The target is a DUF6415 family natural product biosynthesis protein from Streptomyces niveus.

Target sequence: MSAARIPAQPDAGPGHATGWPPERPVRRLSSVTGTSQRPVAQWQPPVEAAVLARMADLLRQVIPMEQIVDDIGDVLSNQDPRPAEFADIAERLRADVARLITIAGSDRKARSDIQARLRVERARALSAQTLPELSPETLEADCRQSVGYLRRLANAADDLLEHLAEIGIVKRVA

Starting minibinder: MSKEELEKMIPILFKILRKRSSPELKKLAEEVEKFREKFHPKIFKGGSRKARRKFLKVLLKFIEIILKILKR

Co-folded model of the target and the binder:
Amino acid sequence: MSAARIPAQPDAGPGHATGWPPERPVRRLSSVTGTSQRPVAQWQPPVEAAVLARMADLLRQVIPMEQIVDDIGDVLSNQDPRPAEFADIAERLRADVARLITIAGSDRKARSDIQARLRVERARALSAQTLPELSPETLEADCRQSVGYLRRLANAADDLLEHLAEIGIVKRVA
Amino acid sequence: MSKEELEKMIPILFKILRKRSSPELKKLAEEVEKFREKFHPKIFKGGSRKARRKFLKVLLKFIEIILKILKR
Repeated sequence: MSAARIPAQPDAGPGHATGWPPERPVRRLSSVTGTSQRPVAQWQPPVEAAVLARMADLLRQVIPMEQIVDDIGDVLSNQDPRPAEFADIAERLRADVARLITIAGSDRKARSDIQARLRVERARALSAQTLPELSPETLEADCRQSVGYLRRLANAADDLLEHLAEIGIVKRVA
Repeated sequence: MSKEELEKMIPILFKILRKRSSPELKKLAEEVEKFREKFHPKIFKGGSRKARRKFLKVLLKFIEIILKILKR
């Protein structure tokens, strides 16, 4: 793998990420020779660490939401889940709903938002329901009922997630 | 977080990689480059959500390792 491909593309994005803002040796720039004494300004650890820490914080907020989006998308796609997957999918969606409810309950803005509260109530009610057992005599109808439940649960999770994002409580990749 | 913000993170990260060469960072950079090369257009233009999430996880691990090195 060639590192040259990476540097050719990255330099275009962060134009003002040069060492200028964190660089306070502006008085040293008065040396004015044009021949750079820039080894001092090339890597400023506090600025780099702060930028990287902010990137990490943003990613820690976004990644769990992307996981929820994936779980929702797995159910709401054109293909129905296979019966062998029903219990696993339900478990994942219920965990996702629980996470979203916890987020909504921890934020003052979300607690006072009537639309958030209604969506929490619906998601909680659906999450508390159980999957029907599959009987050989009625397997096709049991599977349709199970898929319907999973889709309703996924829609409730999606509605709650989208509303929390709309009011600024969760972060997603837009 | 917008796609523009993500696109800005990647160049900054690889610029740091160019200036720091260690065996550990070199191996990690190769893994990140493999993901970036394979999934870069899909990550920001409506590609697979699972591929995007995997890339974001690799990116976070990479940043955490660099932060540990910088703290030393």

All structures and changes in binding described here come from computation, not from measurement.

What does R20→N do in a binder loop?

Prediction: Binding is essentially unchanged, so the starting sequence remains the working design. R20 has no steady target contact, and N20, in a shifted pose, only grazes target W43.

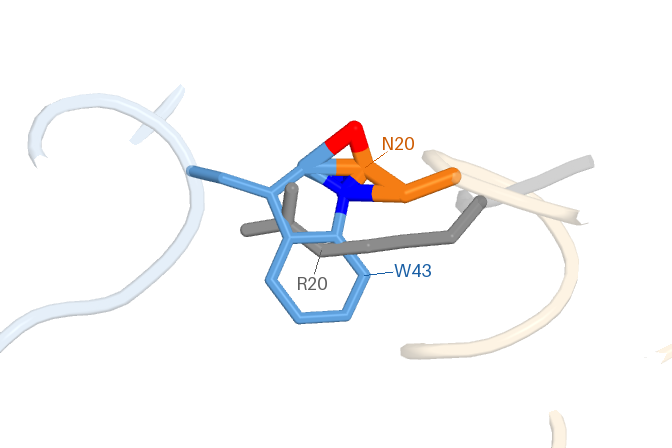
R20→N near target W43, with the old side chain gray, the new one orange and target residues blue. Throughout, dashed lines are the polar contacts of just the one model drawn; the description keeps to bonds found in a majority of the models.

How does the binder respond to L13→Q + L56→A, in its first and third helices?

Prediction: This candidate is expected to be a weaker binder and is set aside. Position 13 trades a faint contact with target L52 for packing on P46, while the small A56 keeps target I63 but loses L59. The pose shifts, and binder R52 loses its salt bridge to target E66. Reduced hydrophobic contact may contribute, though neither replacement is tested alone.

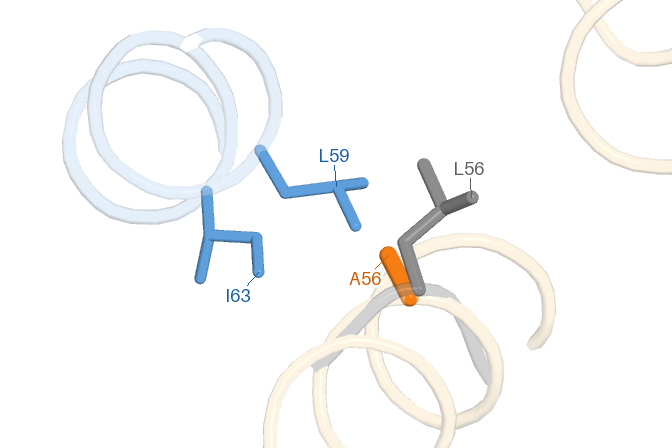
L56→A beside target L59 and I63.

What about F39→N in the second helix + L56→M in the third?

Prediction: The pair brings a large predicted gain and becomes the working design. Position 39 has no steady target contact before or after. M56 retains the leucine's contacts with target L59 and I63 and adds V62. The pose shifts, bringing binder M9 against target L59 and binder I63 against target A56. Flexible methionine plausibly fits this hydrophobic patch well, but N39 could also matter indirectly.

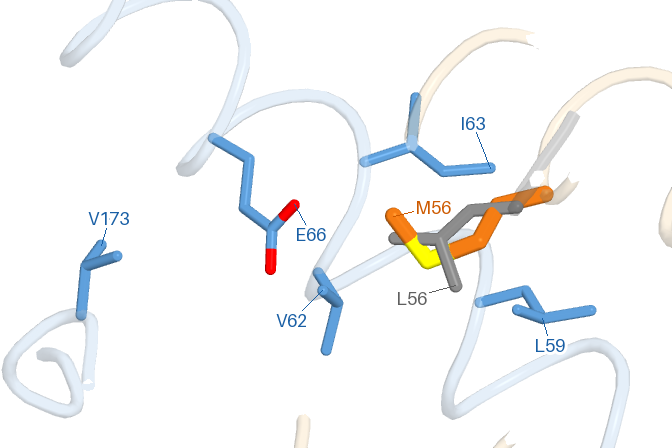
L56→M among target L59, V62, I63, E66 and V173.

How does R53→L fare in the third helix?

Prediction: It is a better predicted binder and is carried forward. The arginine's hydrogen bond to target Q67, salt bridge to D70 and contact with I63 disappear, but leucine still packs on E66, Q67 and D70. Binder K50 now rests on target D70, and binder M1 gains backbone hydrogen bonds to target R172 and A174. These new contacts may outweigh the lost polar ones.

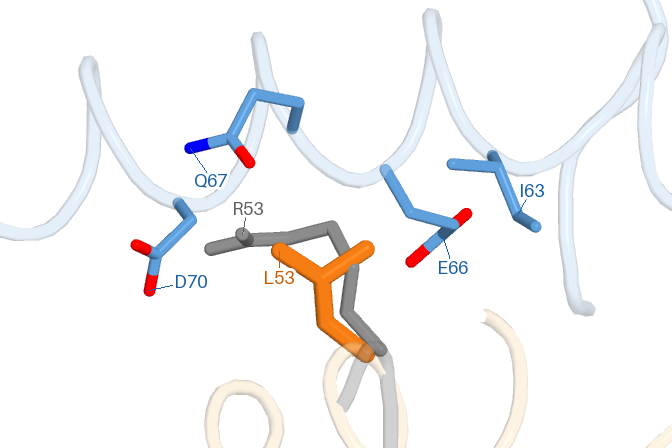
R53→L with target I63, E66, Q67 and D70.

Further along that helix, what comes of I63→L + L67→E?

Prediction: The result is a predicted loss, so the working design stands. L63 keeps target M55 and A56 but lets go of L52. E67 exchanges packing on target A49 and L52 for a salt bridge to R60, which may be poor compensation for uncovering a hydrophobic surface.

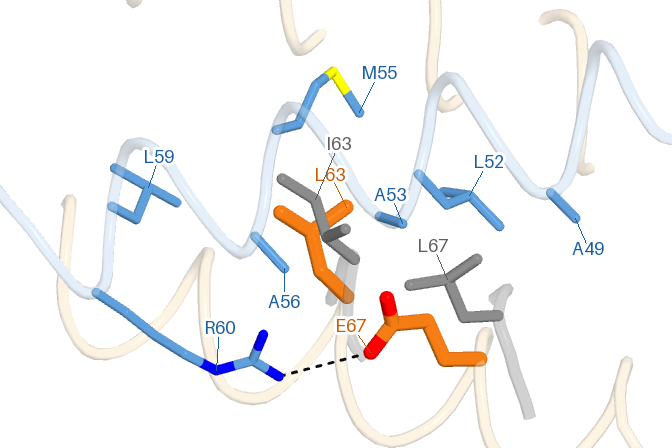
I63→L + L67→E near target A49, L52, M55, A56 and R60.

What happens with L59→Q, midway along the third helix?

Prediction: This is a far poorer predicted binder and is dropped. Binder L59 packs against the target's own L59, whereas glutamine hardly reaches it. The pose shifts and binder M1 loses its backbone hydrogen bonds. A polar amide appears ill suited to this hydrophobic spot.

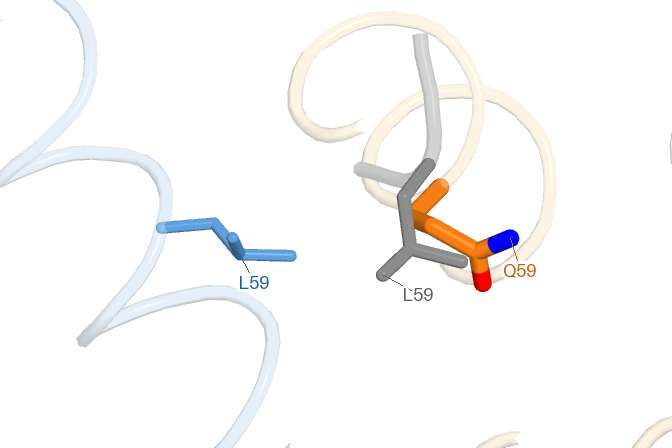
Binder L59→Q opposite target L59.

What is the effect of R49→W, early in the third helix?

Prediction: The candidate is expected to be a weaker binder and is not kept. Tryptophan packs on target E66, V69 and D70 but gives up the salt bridge to D70. Binder M1 also loses its bonds to target R172 and A174. A bulky, largely nonpolar ring may be a poor match for this acidic patch.

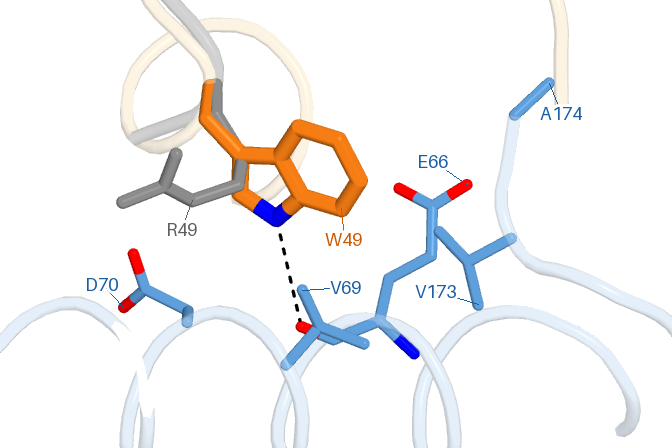
R49→W with target E66, V69, D70, V173 and A174.

At the binder's N-terminus, what does M1→D do?

Prediction: A predicted loss leaves the working design in place. M1 packs on target L58 and V62 and forms backbone hydrogen bonds with R172 and A174. Aspartate makes no steady contact, suggesting that a short, charged side chain cannot anchor the terminus here.

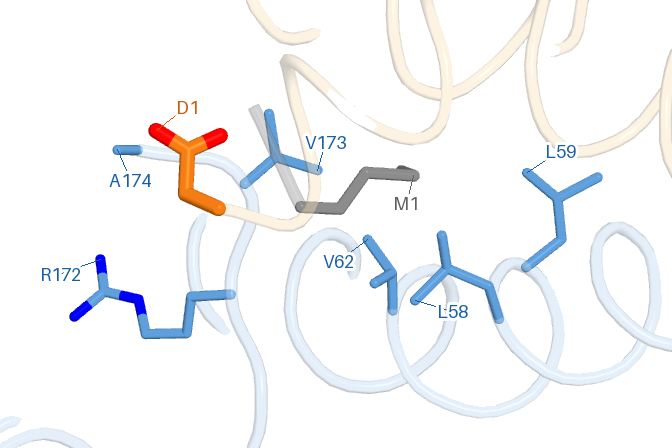
M1→D near target L58, V62, R172 and A174.

How does K3→M + L67→R, near opposite ends of the binder, turn out?

Prediction: It is a poorer predicted binder and is discarded. K3 packs on target V173, while M3 only brushes V62 and E66. R67 keeps target L52 and swaps A49 for A53, but puts a positive charge near target R60. Repulsion may contribute, although the two replacements cannot be separated.

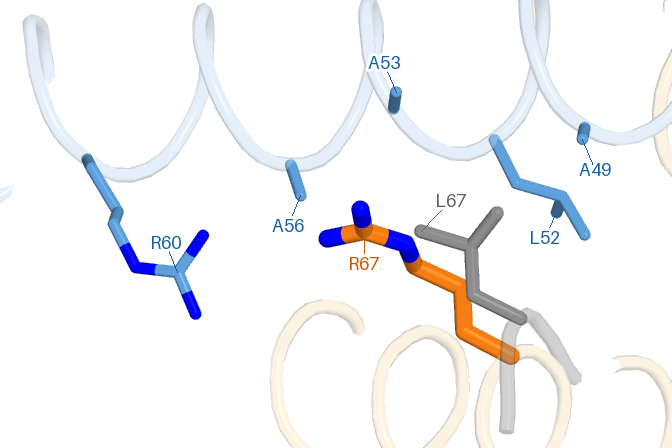
L67→R with target A49, L52, A53, A56 and R60.

And M1→P, back at the N-terminus?

Prediction: This candidate is expected to be a weaker binder, so M1 stays. Proline still packs on target L58 and V62, but the backbone hydrogen bonds to R172 and A174 are gone. Its ring constrains the backbone, and packing alone seems insufficient here.

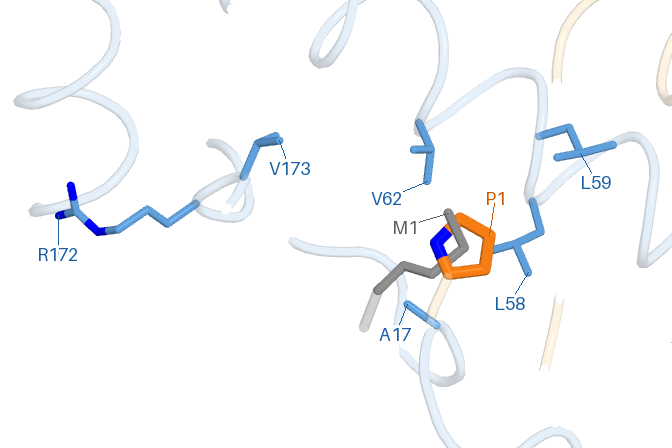
M1→P beside target L58, V62, R172 and V173.

What follows from S2→V near the N-terminus + I63→W in the third helix?

Prediction: The pair gives a predicted loss and is not adopted. S2 scarcely meets target V173 and A174, whereas V2 packs on L58, R172 and V173. W63 retains target L52, M55 and A56 and adds a hydrogen bond to the L52 backbone. Yet the pose shifts and binder M1 leaves target L58 and V62, so the added bulk may displace a useful anchor.

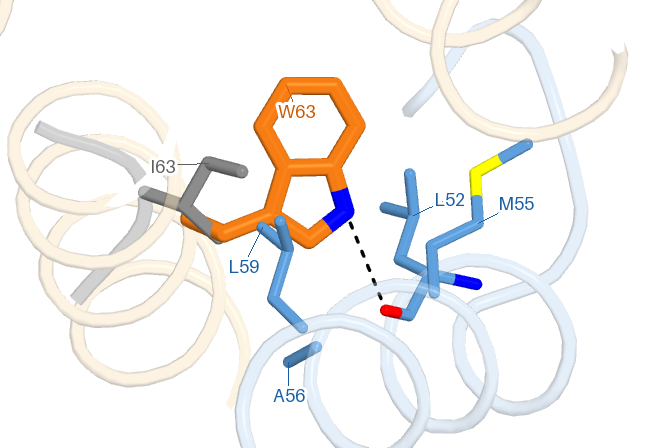
I63→W against target L52, M55, A56 and L59.

What about S2→W + L6→V, the latter in the first helix?

Prediction: A large predicted loss rules this candidate out. W2 packs on target V62 and E66, while position 6 goes from lightly touching target L59 to lightly touching M55, L58 and L59. Binder M1 again loses L58, V62 and its bond to R172. Tryptophan may crowd it out, though V6 could share responsibility.

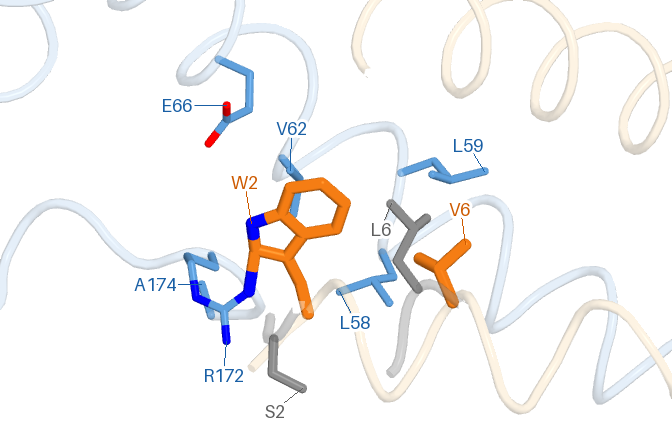
S2→W + L6→V near target L58, L59, V62 and E66.

How does K50→Y play out in the third helix?

Prediction: It is a poorer predicted binder, and the lysine stays. K50 packs on target D70 and forms salt bridges with D70 and D74. Neutral tyrosine only skims D70, so lost charge pairing is a likely cause.

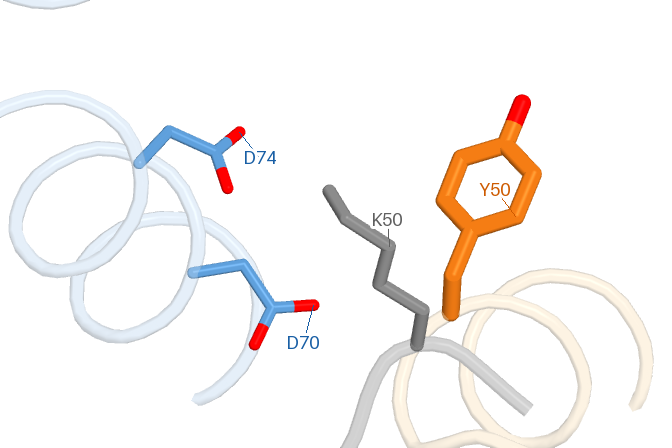
K50→Y facing target D70 and D74.

What does L59→K do in the middle of that helix?

Prediction: This candidate is expected to be a much weaker binder and is rejected. Like glutamine, lysine makes only faint contact with target L59. The pose shifts and binder M1 loses its backbone bonds. Both results suggest that this position needs a hydrophobic side chain.

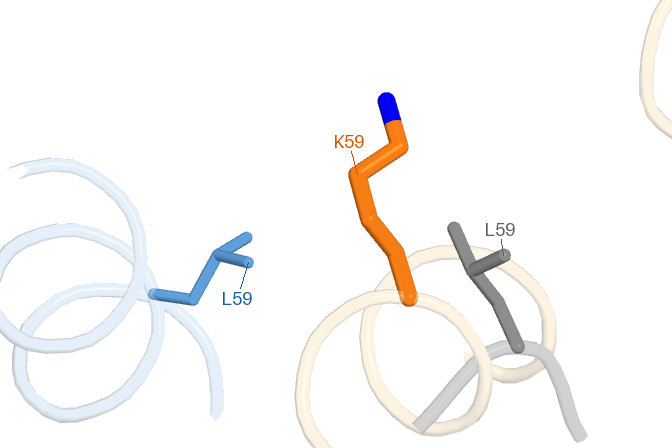
Binder L59→K opposite target L59.

What happens with I16→A + R20→S, in the first helix and the loop after it?

Prediction: The outcome is a predicted loss, and the working design holds. I16 packs on target E48 and L52, while A16, in a shifted pose, meets P46 instead. R20, which in the working design forms a salt bridge with target E48, gives way to a serine with no steady contact. Either change could loosen this end of the interface.

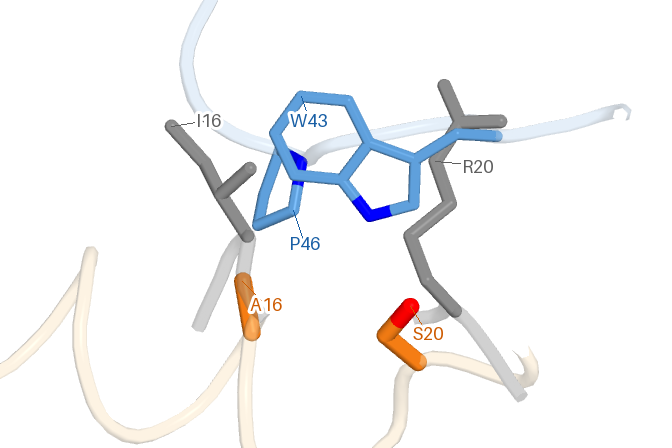
I16→A + R20→S near target W43 and P46.

How does K3→R + R49→H compare, in the first and third helices?

Prediction: There is no clear predicted change, and the working design is retained. R3 only grazes target V173 and A174, where K3 packs on V173. H49 loses the D70 salt bridge but packs on target E66, V69 and D70 and hydrogen-bonds to E66, including its backbone. Those bonds may supply compensation that tryptophan lacks.

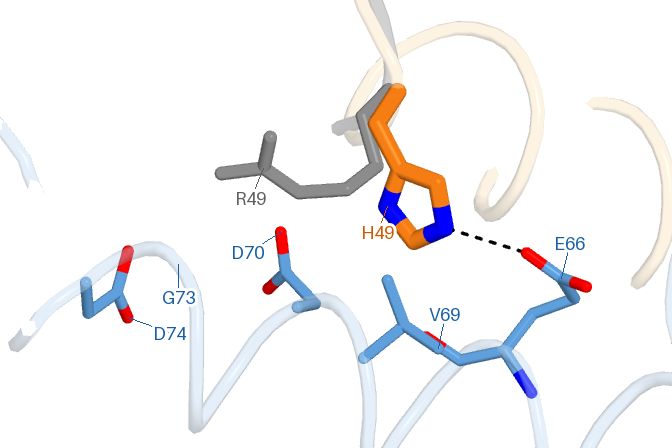
R49→H with target E66, V69, D70, G73 and D74.

The best design overall carries F39→N + R53→L + L56→M and is a far better predicted binder than the starting one.

Final sequence: MSKEELEKMIPILFKILRKRSSPELKKLAEEVEKFREKNHPKIFKGGSRKARLKFMKVLLKFIEIILKILKR

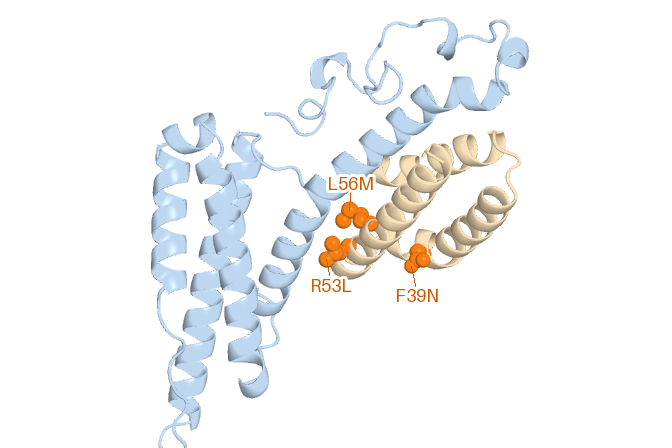
The final complex, with the target pale blue, the binder pale orange and the side chains that differ from the start as orange spheres.

The predictions favor a hydrophobic binder face along target L52, M55, A56, L59 and I63. Binder L59 has the clearest support, with M9, I12, I16, M56, L60, I63 and L67 extending the packing. Methionine at binder position 1 is favored for reaching target L58 and V62 while its backbone bonds to R172 and A174.

Near the target's acidic E66, D70 and D74, the predictions favor lysine at binder position 50, leucine at 53, and a residue at 49 that forms a salt bridge or hydrogen bonds. Binder R20, R52 and E64 add modelled salt bridges to target E48, E66 and R60, respectively.

The predictions argue against polar or charged residues at binder position 59, aspartate or proline at 1, tryptophan at 49 and tyrosine at 50. Less certainly, because these replacements come in pairs, they also disfavor larger side chains at 2 and 63, alanine at 16 and 56, and either charge at 67.